Mutating a minibinder against an archaeal phosphotransferase domain protein

The target is an aminoglycoside phosphotransferase domain-containing protein from Archaea.

Target sequence: MVHGDFHPWNVMFHKGTDFTVLDRSRGEYGEAADDVSAMTINYLFFGLLKTEGNAIDRGLKKLYNLFFDTYLEKTCNYELLEIIQQFYAFRWLVVASPVWYPNISLDTHRKLFNFIKNVLEAKTFEYKEVDGYFE

Starting binder: MSRRRRRRLKFLMQIIKEILDTADDEQFEQILEALIKYGINSDDDVDGLVNIVLEWAKIIKKKKQ

Predicted complex (target, then binder):
Amino acid sequence: MVHGDFHPWNVMFHKGTDFTVLDRSRGEYGEAADDVSAMTINYLFFGLLKTEGNAIDRGLKKLYNLFFDTYLEKTCNYELLEIIQQFYAFRWLVVASPVWYPNISLDTHRKLFNFIKNVLEAKTFEYKEVDGYFE
Amino acid sequence: MSRRRRRRLKFLMQIIKEILDTADDEQFEQILEALIKYGINSDDDVDGLVNIVLEWAKIIKKKKQ
Repeated sequence: MVHGDFHPWNVMFHKGTDFTVLDRSRGEYGEAADDVSAMTINYLFFGLLKTEGNAIDRGLKKLYNLFFDTYLEKTCNYELLEIIQQFYAFRWLVVASPVWYPNISLDTHRKLFNFIKNVLEAKTFEYKEVDGYFE
Repeated sequence: MSRRRRRRLKFLMQIIKEILDTADDEQFEQILEALIKYGINSDDDVDGLVNIVLEWAKIIKKKKQ
């Protein structure tokens, strides 16, 4: 378990239909929105880094949408879309902190902070149009 | 507990949004520098947010005057 729970080849997304783990975590010690934001933000970040401008990588965006489509179908937790915004904003501040990524460009930082501002204005999180938040 | 943490996070993020909306390019660089110095620990998110809000508020207030 120490060697690969969240490596880039994360089996949970490619083989991943086991959303029961996310439900159990939410039920005991966590907020589902916190868990979902933490698990998905790297696809957004690396998807952003693979392109120029505000669009994220097409393949990573498809995986991101598939995660949310499947999660909502399996759990019916649509309330998550009303509360995940502040968790994404917090996660982006962590990403922007240079502990793990000390060489993020100023331009990329601007996009991350645009996401923070825009997502905090949104009443409902629109995951299918997630690149729009970087603008 | 989780509801209270969520409401506190929402409140602090609203303040952070206002700060980020106000900052010019020079202030943005100072905001990034402060983030490096104080950091945000994912395990202690509320206390980290309070600290960073205080530091960023000083940056915005100082430059504005």

Every structure and binding outcome here is a computed prediction, with no laboratory measurement behind it.

The first design puts phenylalanine in place of Leu9, which rests against target Gln86 and Phe87 from the binder's first helix. Predicted affinity is essentially unchanged, so the starting binder remains the parent sequence. The ring also reaches target Phe90, but losses elsewhere, including polar bonds to target Glu31, may offset this.

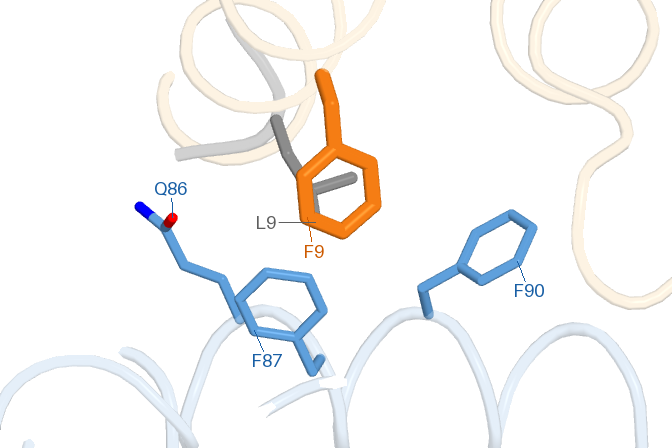
Phenylalanine (orange) in place of Leu9 (gray), with target Gln86, Phe87 and Phe90 (blue). Only one of the repeated predictions is pictured each time, with dashes for its possible hydrogen bonds; the text follows the consensus of the predictions, so the two can differ.

In the same helix, phenylalanine replaces Ile16, which grazes target Leu93, and tyrosine replaces Leu20, which meets target Ile116 and Lys117. The design ranks far lower. No reliable binding mode emerges; perhaps one or both rings are too bulky.

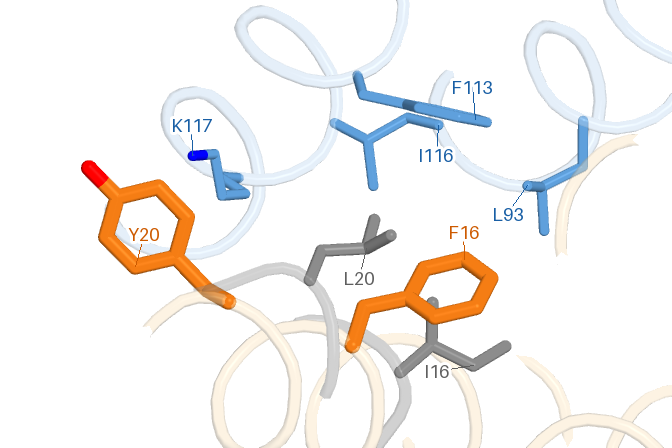
Phe16 and Tyr20 overlaid on the parent pose, near target Leu93 and Ile116.

Glutamines replace Asp21, close to the similarly charged target Glu121, and Asp24, a loop residue without steady target contact. Predicted affinity decreases sharply. The binder's placement becomes uncertain, and the old contacts do not explain why.

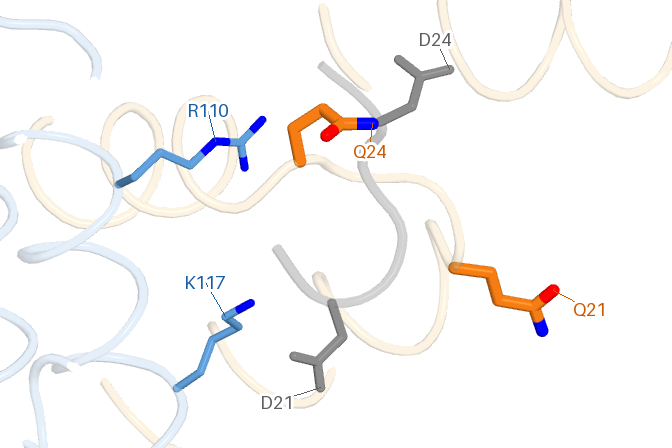
Gln21 and Gln24 overlaid on the parent pose, near target Arg110 and Lys117.

Alanine in place of Leu20, beside target Ile116 and Lys117, comes with leucine in place of Phe28, which touches target Arg110 and Phe113 from the second helix. This design ranks lower. It cannot be placed reliably, possibly because the smaller side chains cover too little hydrophobic surface.

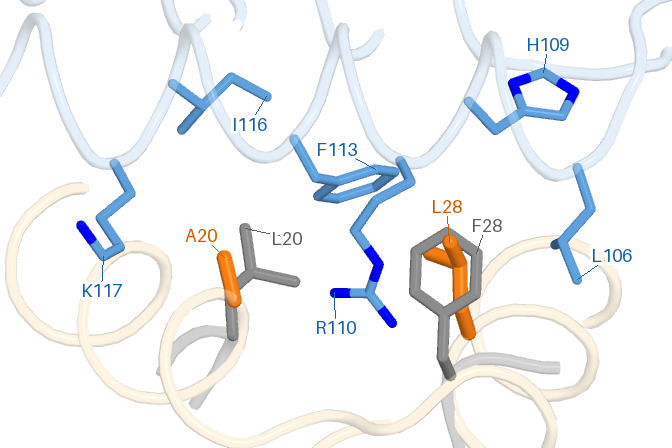
Mutations to Ala20 and Leu28, with target Arg110, Phe113 and Ile116.

In the loop after the second helix, leucine replaces Ile40, which contacts target Phe90, Leu93 and Val94, and isoleucine replaces Asp44, which has no steady partner. Predicted affinity increases, and both mutations enter the parent sequence. Leu40 keeps target Leu93 and Val94 and forms a backbone hydrogen bond to target Ser97, while Ile44 covers target Phe90. Broader hydrophobic coverage may be responsible, though neither mutation is tested alone.

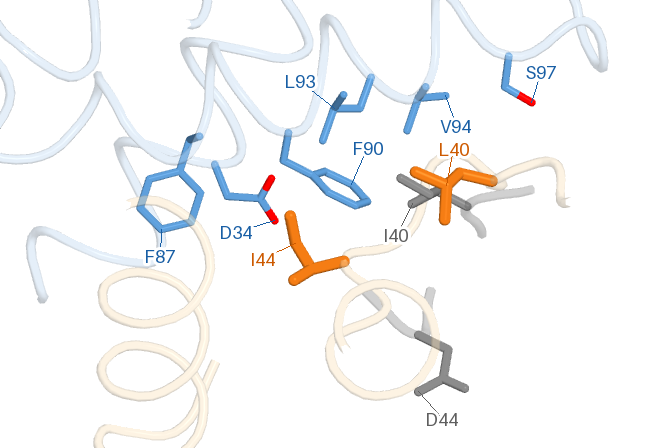
Mutations to Leu40 and Ile44, with target Phe90, Leu93, Val94 and Ser97.

Leucine again replaces Phe28, the partner of target Arg110 and Phe113, now with histidine in place of Asn41, a loop residue skimming target Phe90 and Val94. The pair is predicted to bind much worse. Leu28 hardly reaches target Phe113, and His41 makes only glancing contacts. Both designs lacking Phe28 fall back, suggesting that its ring matters, although each carries another mutation.

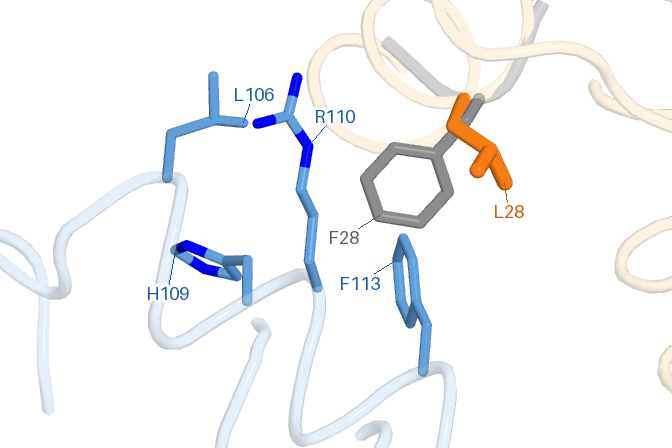
Leucine in place of Phe28, with target Arg110 and Phe113.

In the first helix, serine replaces Arg6, now against target Tyr29, and arginine replaces Lys17, which touches target Leu120 and forms a salt bridge with target Glu121. The result ranks far lower. Without a dependable pose, the loss cannot be traced to either mutation.

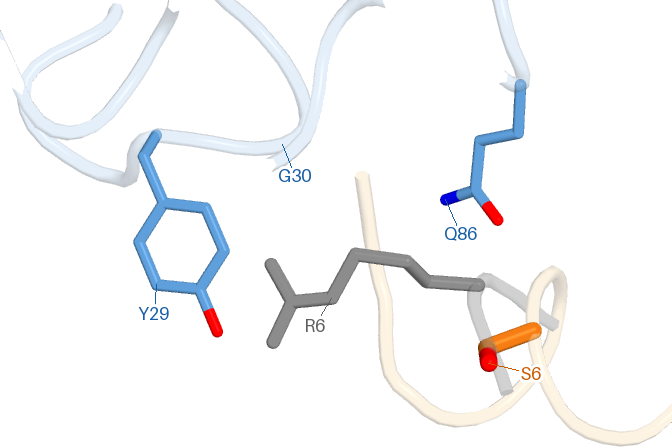
Serine in place of Arg6, overlaid on the parent pose near target Tyr29.

Phenylalanine in place of Leu9, beside target Gln86 and Phe87, is now tried with the altered loop present. It ranks higher and joins the parent sequence. The ring again adds target Phe90, while binder Phe28 gains target His109. Since binder Ile44 also touches Phe90, the two may form a hydrophobic cluster there, which could explain why a previously neutral mutation is now expected to help.

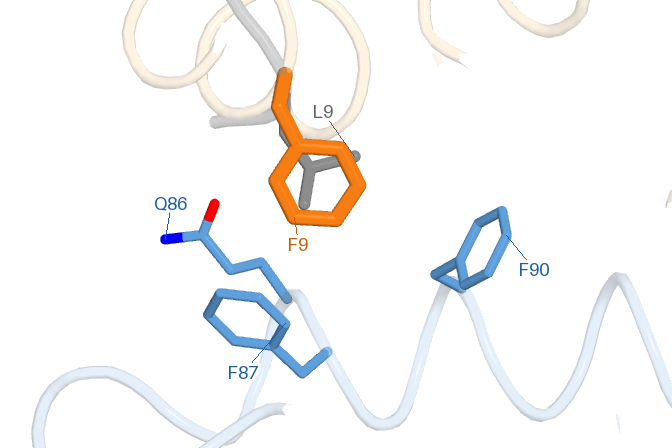
Phenylalanine in place of Leu9, with target Gln86, Phe87 and Phe90.

Glutamate replaces Ile36, which meets target Pro98 from the second helix, and phenylalanine replaces Trp56, which brushes target Leu93 and Phe113 from the third. The design is predicted to bind better, and both mutations are kept. Glu36 retains Pro98 and Phe56 still brushes Leu93. Binder Ile16 and Ile31 now settle against target Leu93 and Phe113 while some other contacts lapse, so the benefit may come from repacking.

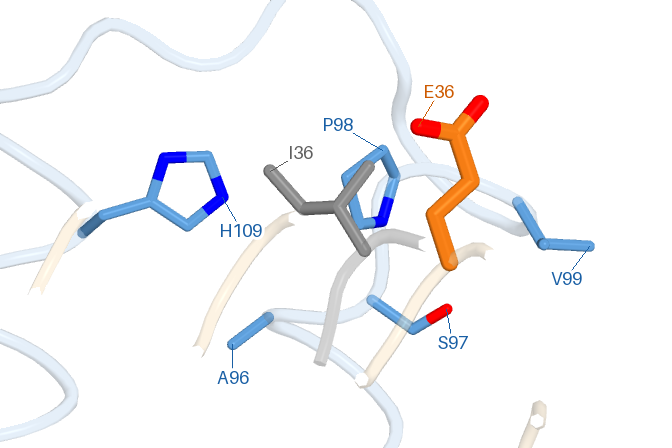
Glutamate in place of Ile36, with target Pro98 and its neighbours.

Asparagine replaces Phe9, which lies on target Gln86, Phe87 and Phe90, and valine replaces Glu36, beside target Pro98. Predicted affinity decreases greatly. The binder shifts: Asn9 hydrogen-bonds to target Gln86 and touches target Leu120, Val36 adds target Val99, and binder Met13 loses much of its packing. Removing the aromatic anchor is a plausible cause.

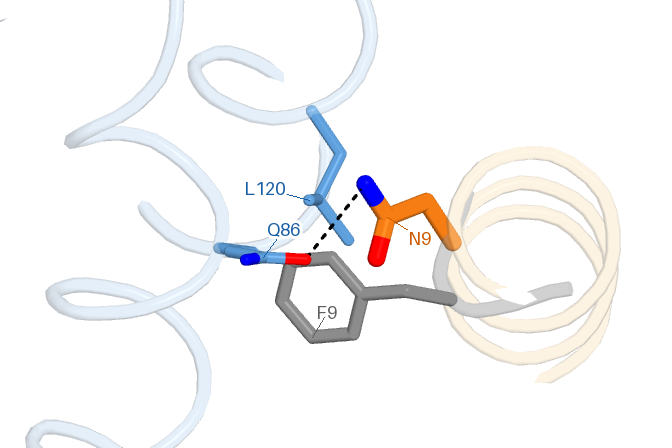
Asparagine in place of Phe9 near target Gln86 and Leu120, with the old binder overlaid on the new pose.

Phenylalanine replaces Leu35, a second-helix residue touching target Ser97 and Phe113, with a backbone hydrogen bond to Ser97. This is expected to hurt badly. The ring meets target Leu93, Ala96 and Ser97 but misses Phe113, and binder Met13 and Ile16 lose contacts. Its bulk probably disturbs the neighbouring helix.

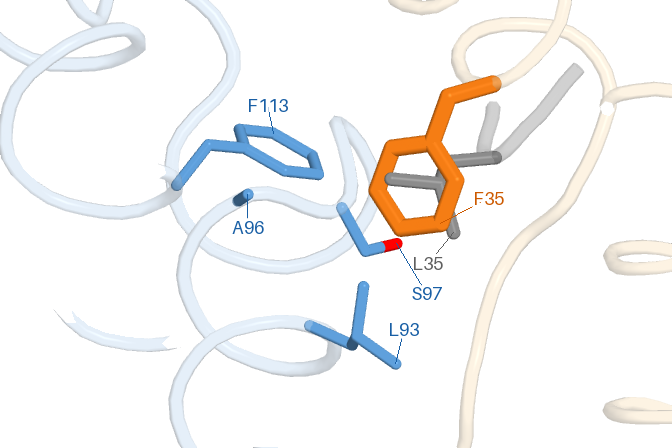
Phenylalanine in place of Leu35, with target Leu93, Ala96, Ser97 and Phe113.

Tyrosine replaces Arg3, which has no lasting target contact at the start of the first helix. The design ranks about level, and the parent sequence stays. Tyr3 finds no steady partner either, which likely explains the indifference.

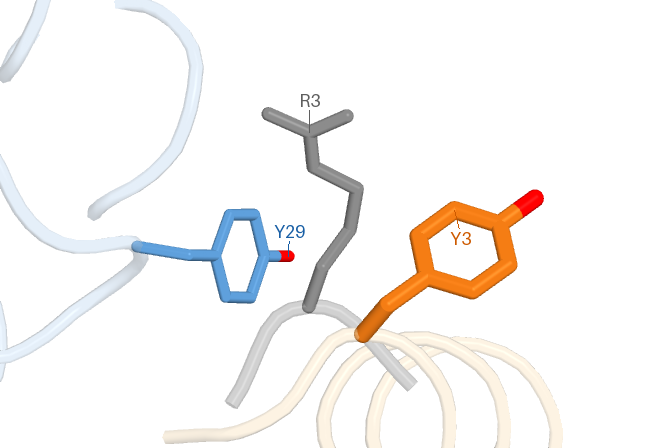
Tyrosine in place of Arg3, with target Tyr29.

Next comes glutamine in place of Phe9, the ring against target Gln86, Phe87 and Phe90. It is predicted to bind worse. Gln9 hydrogen-bonds to Gln86 but leaves both target rings, suggesting that a polar bond does not repay the lost hydrophobic packing.

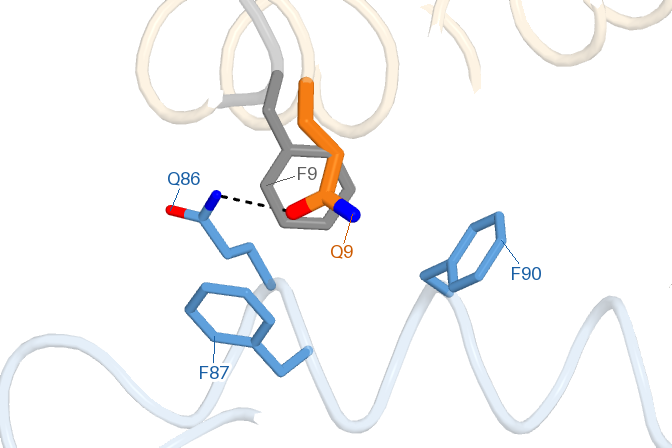
Glutamine in place of Phe9, with target Gln86, Phe87 and Phe90.

Proline replaces Gly39, a loop residue with no stable hold on the target. Predicted affinity increases, making this the parent sequence. Pro39 rests on target Val99, although binder Leu40 releases target Phe90 and Val94. Beyond the new nonpolar contact, proline may stiffen the loop and lower the cost of ordering it on binding.

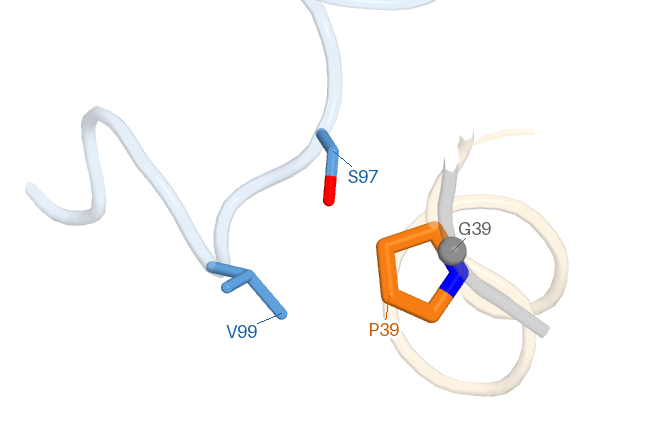
Proline in place of Gly39, with target Ser97 and Val99.

Isoleucine replaces Leu32, which contacts target His109 and Phe113 from the second helix. The ranking hardly moves, and the mutation is not kept. Ile32 holds both partners and adds target Pro98, so either isomer seems to fit.

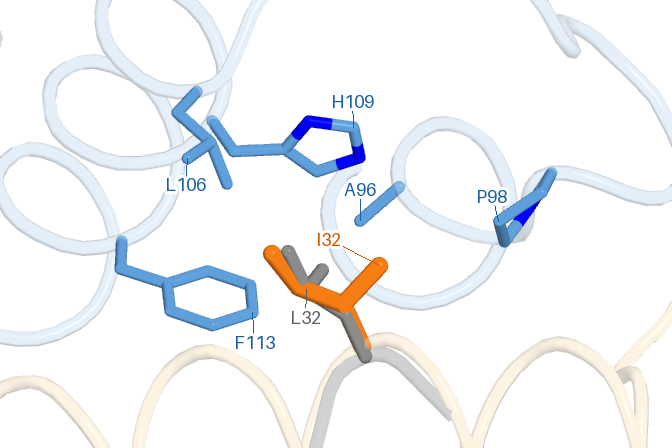
Isoleucine in place of Leu32, with target Pro98, His109 and Phe113.

In the first helix, arginine replaces Lys10, against target Gln86, and glutamate replaces Asp21, against target Lys117 and near target Glu121. Predicted affinity holds steady, and the parent sequence stands. Charges and contacts are preserved, presumably leaving the same balance of attraction and repulsion.

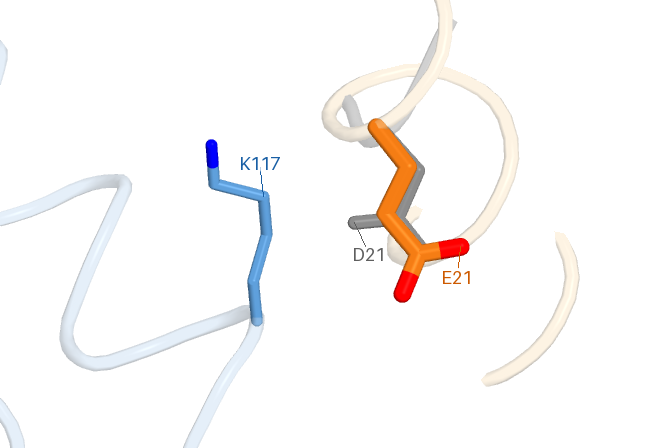
Glutamate in place of Asp21, with target Lys117.

Leucine replaces Ile16 and valine replaces Leu40, both neighbours of target Leu93. The design ranks about the same and is set aside. Leu16 adds target Ile116, while Val40 adds target Phe90, Val94 and a backbone hydrogen bond to target Ser97. Binder Met13 loses Phe90 and Leu93, so gains and losses may cancel.

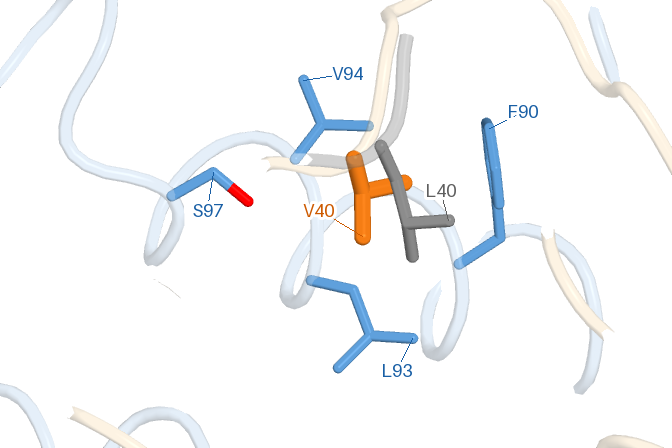
Valine in place of Leu40, with target Phe90, Leu93, Val94 and Ser97.

Leucine replaces Ile31, which leans on target Phe113 from the second helix. Predicted binding is similar, leaving the parent sequence unchanged. Leu31 makes the same contact, which apparently tolerates either branching pattern.

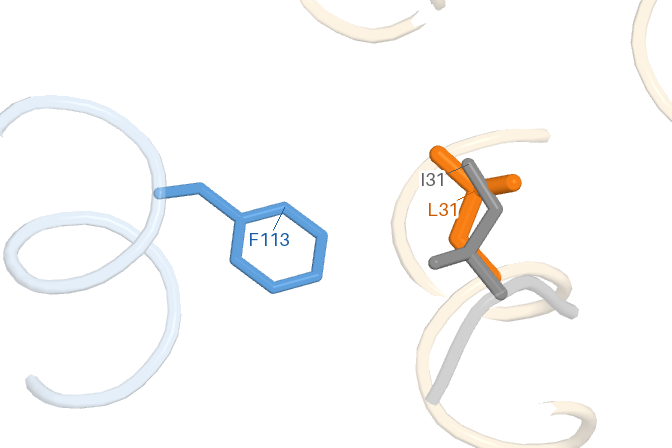
Leucine in place of Ile31, with target Phe113.

The best design is the one that introduces Pro39, which also carries Phe9, Glu36, Leu40, Ile44 and Phe56. It ranks far higher than the starting binder, and its interface is predicted with confidence.

Final binder: MSRRRRRRFKFLMQIIKEILDTADDEQFEQILEALEKYPLNSDIDVDGLVNIVLEFAKIIKKKKQ

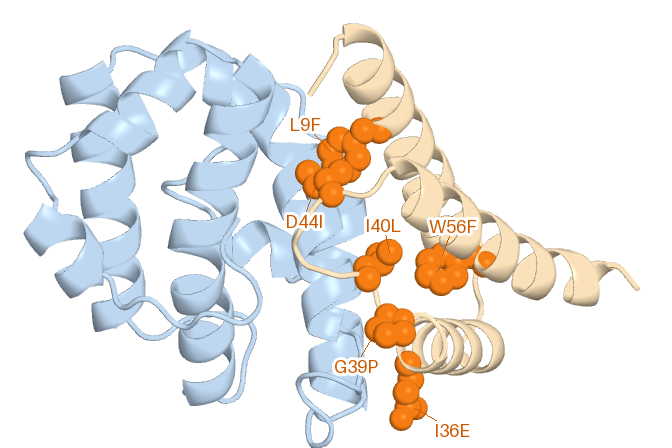
The final complex, with the target pale blue, the binder pale orange and mutated side chains as orange spheres.

The predictions favor broad hydrophobic coverage of this target. On the binder's first helix, that means an aromatic ring at position 9 against target Phe87 and Phe90, with nonpolar Met13, Ile16 and Leu20 spanning target Leu93, Ile116 and Leu120. Binder Lys17 adds a salt bridge to target Glu121. On the second helix, Phe28 and aliphatic side chains at 31, 32 and 35 surround target Phe113. In the binder's loop, the favored residues are proline at 39 against target Val99 and aliphatic side chains at 40 and 44 against target Leu93 and Phe90.

The predictions disfavor polar amides at binder position 9 and phenylalanine at 35. Paired mutations also caution, less certainly, against rings at 16 and 20, shrinking 20 or 28, neutralizing both Asp21 and Asp24, or altering Arg6 and Lys17 together. Swaps among similar aliphatic residues are mostly neutral, and a new contact is best judged alongside whatever the rest of the interface gives up.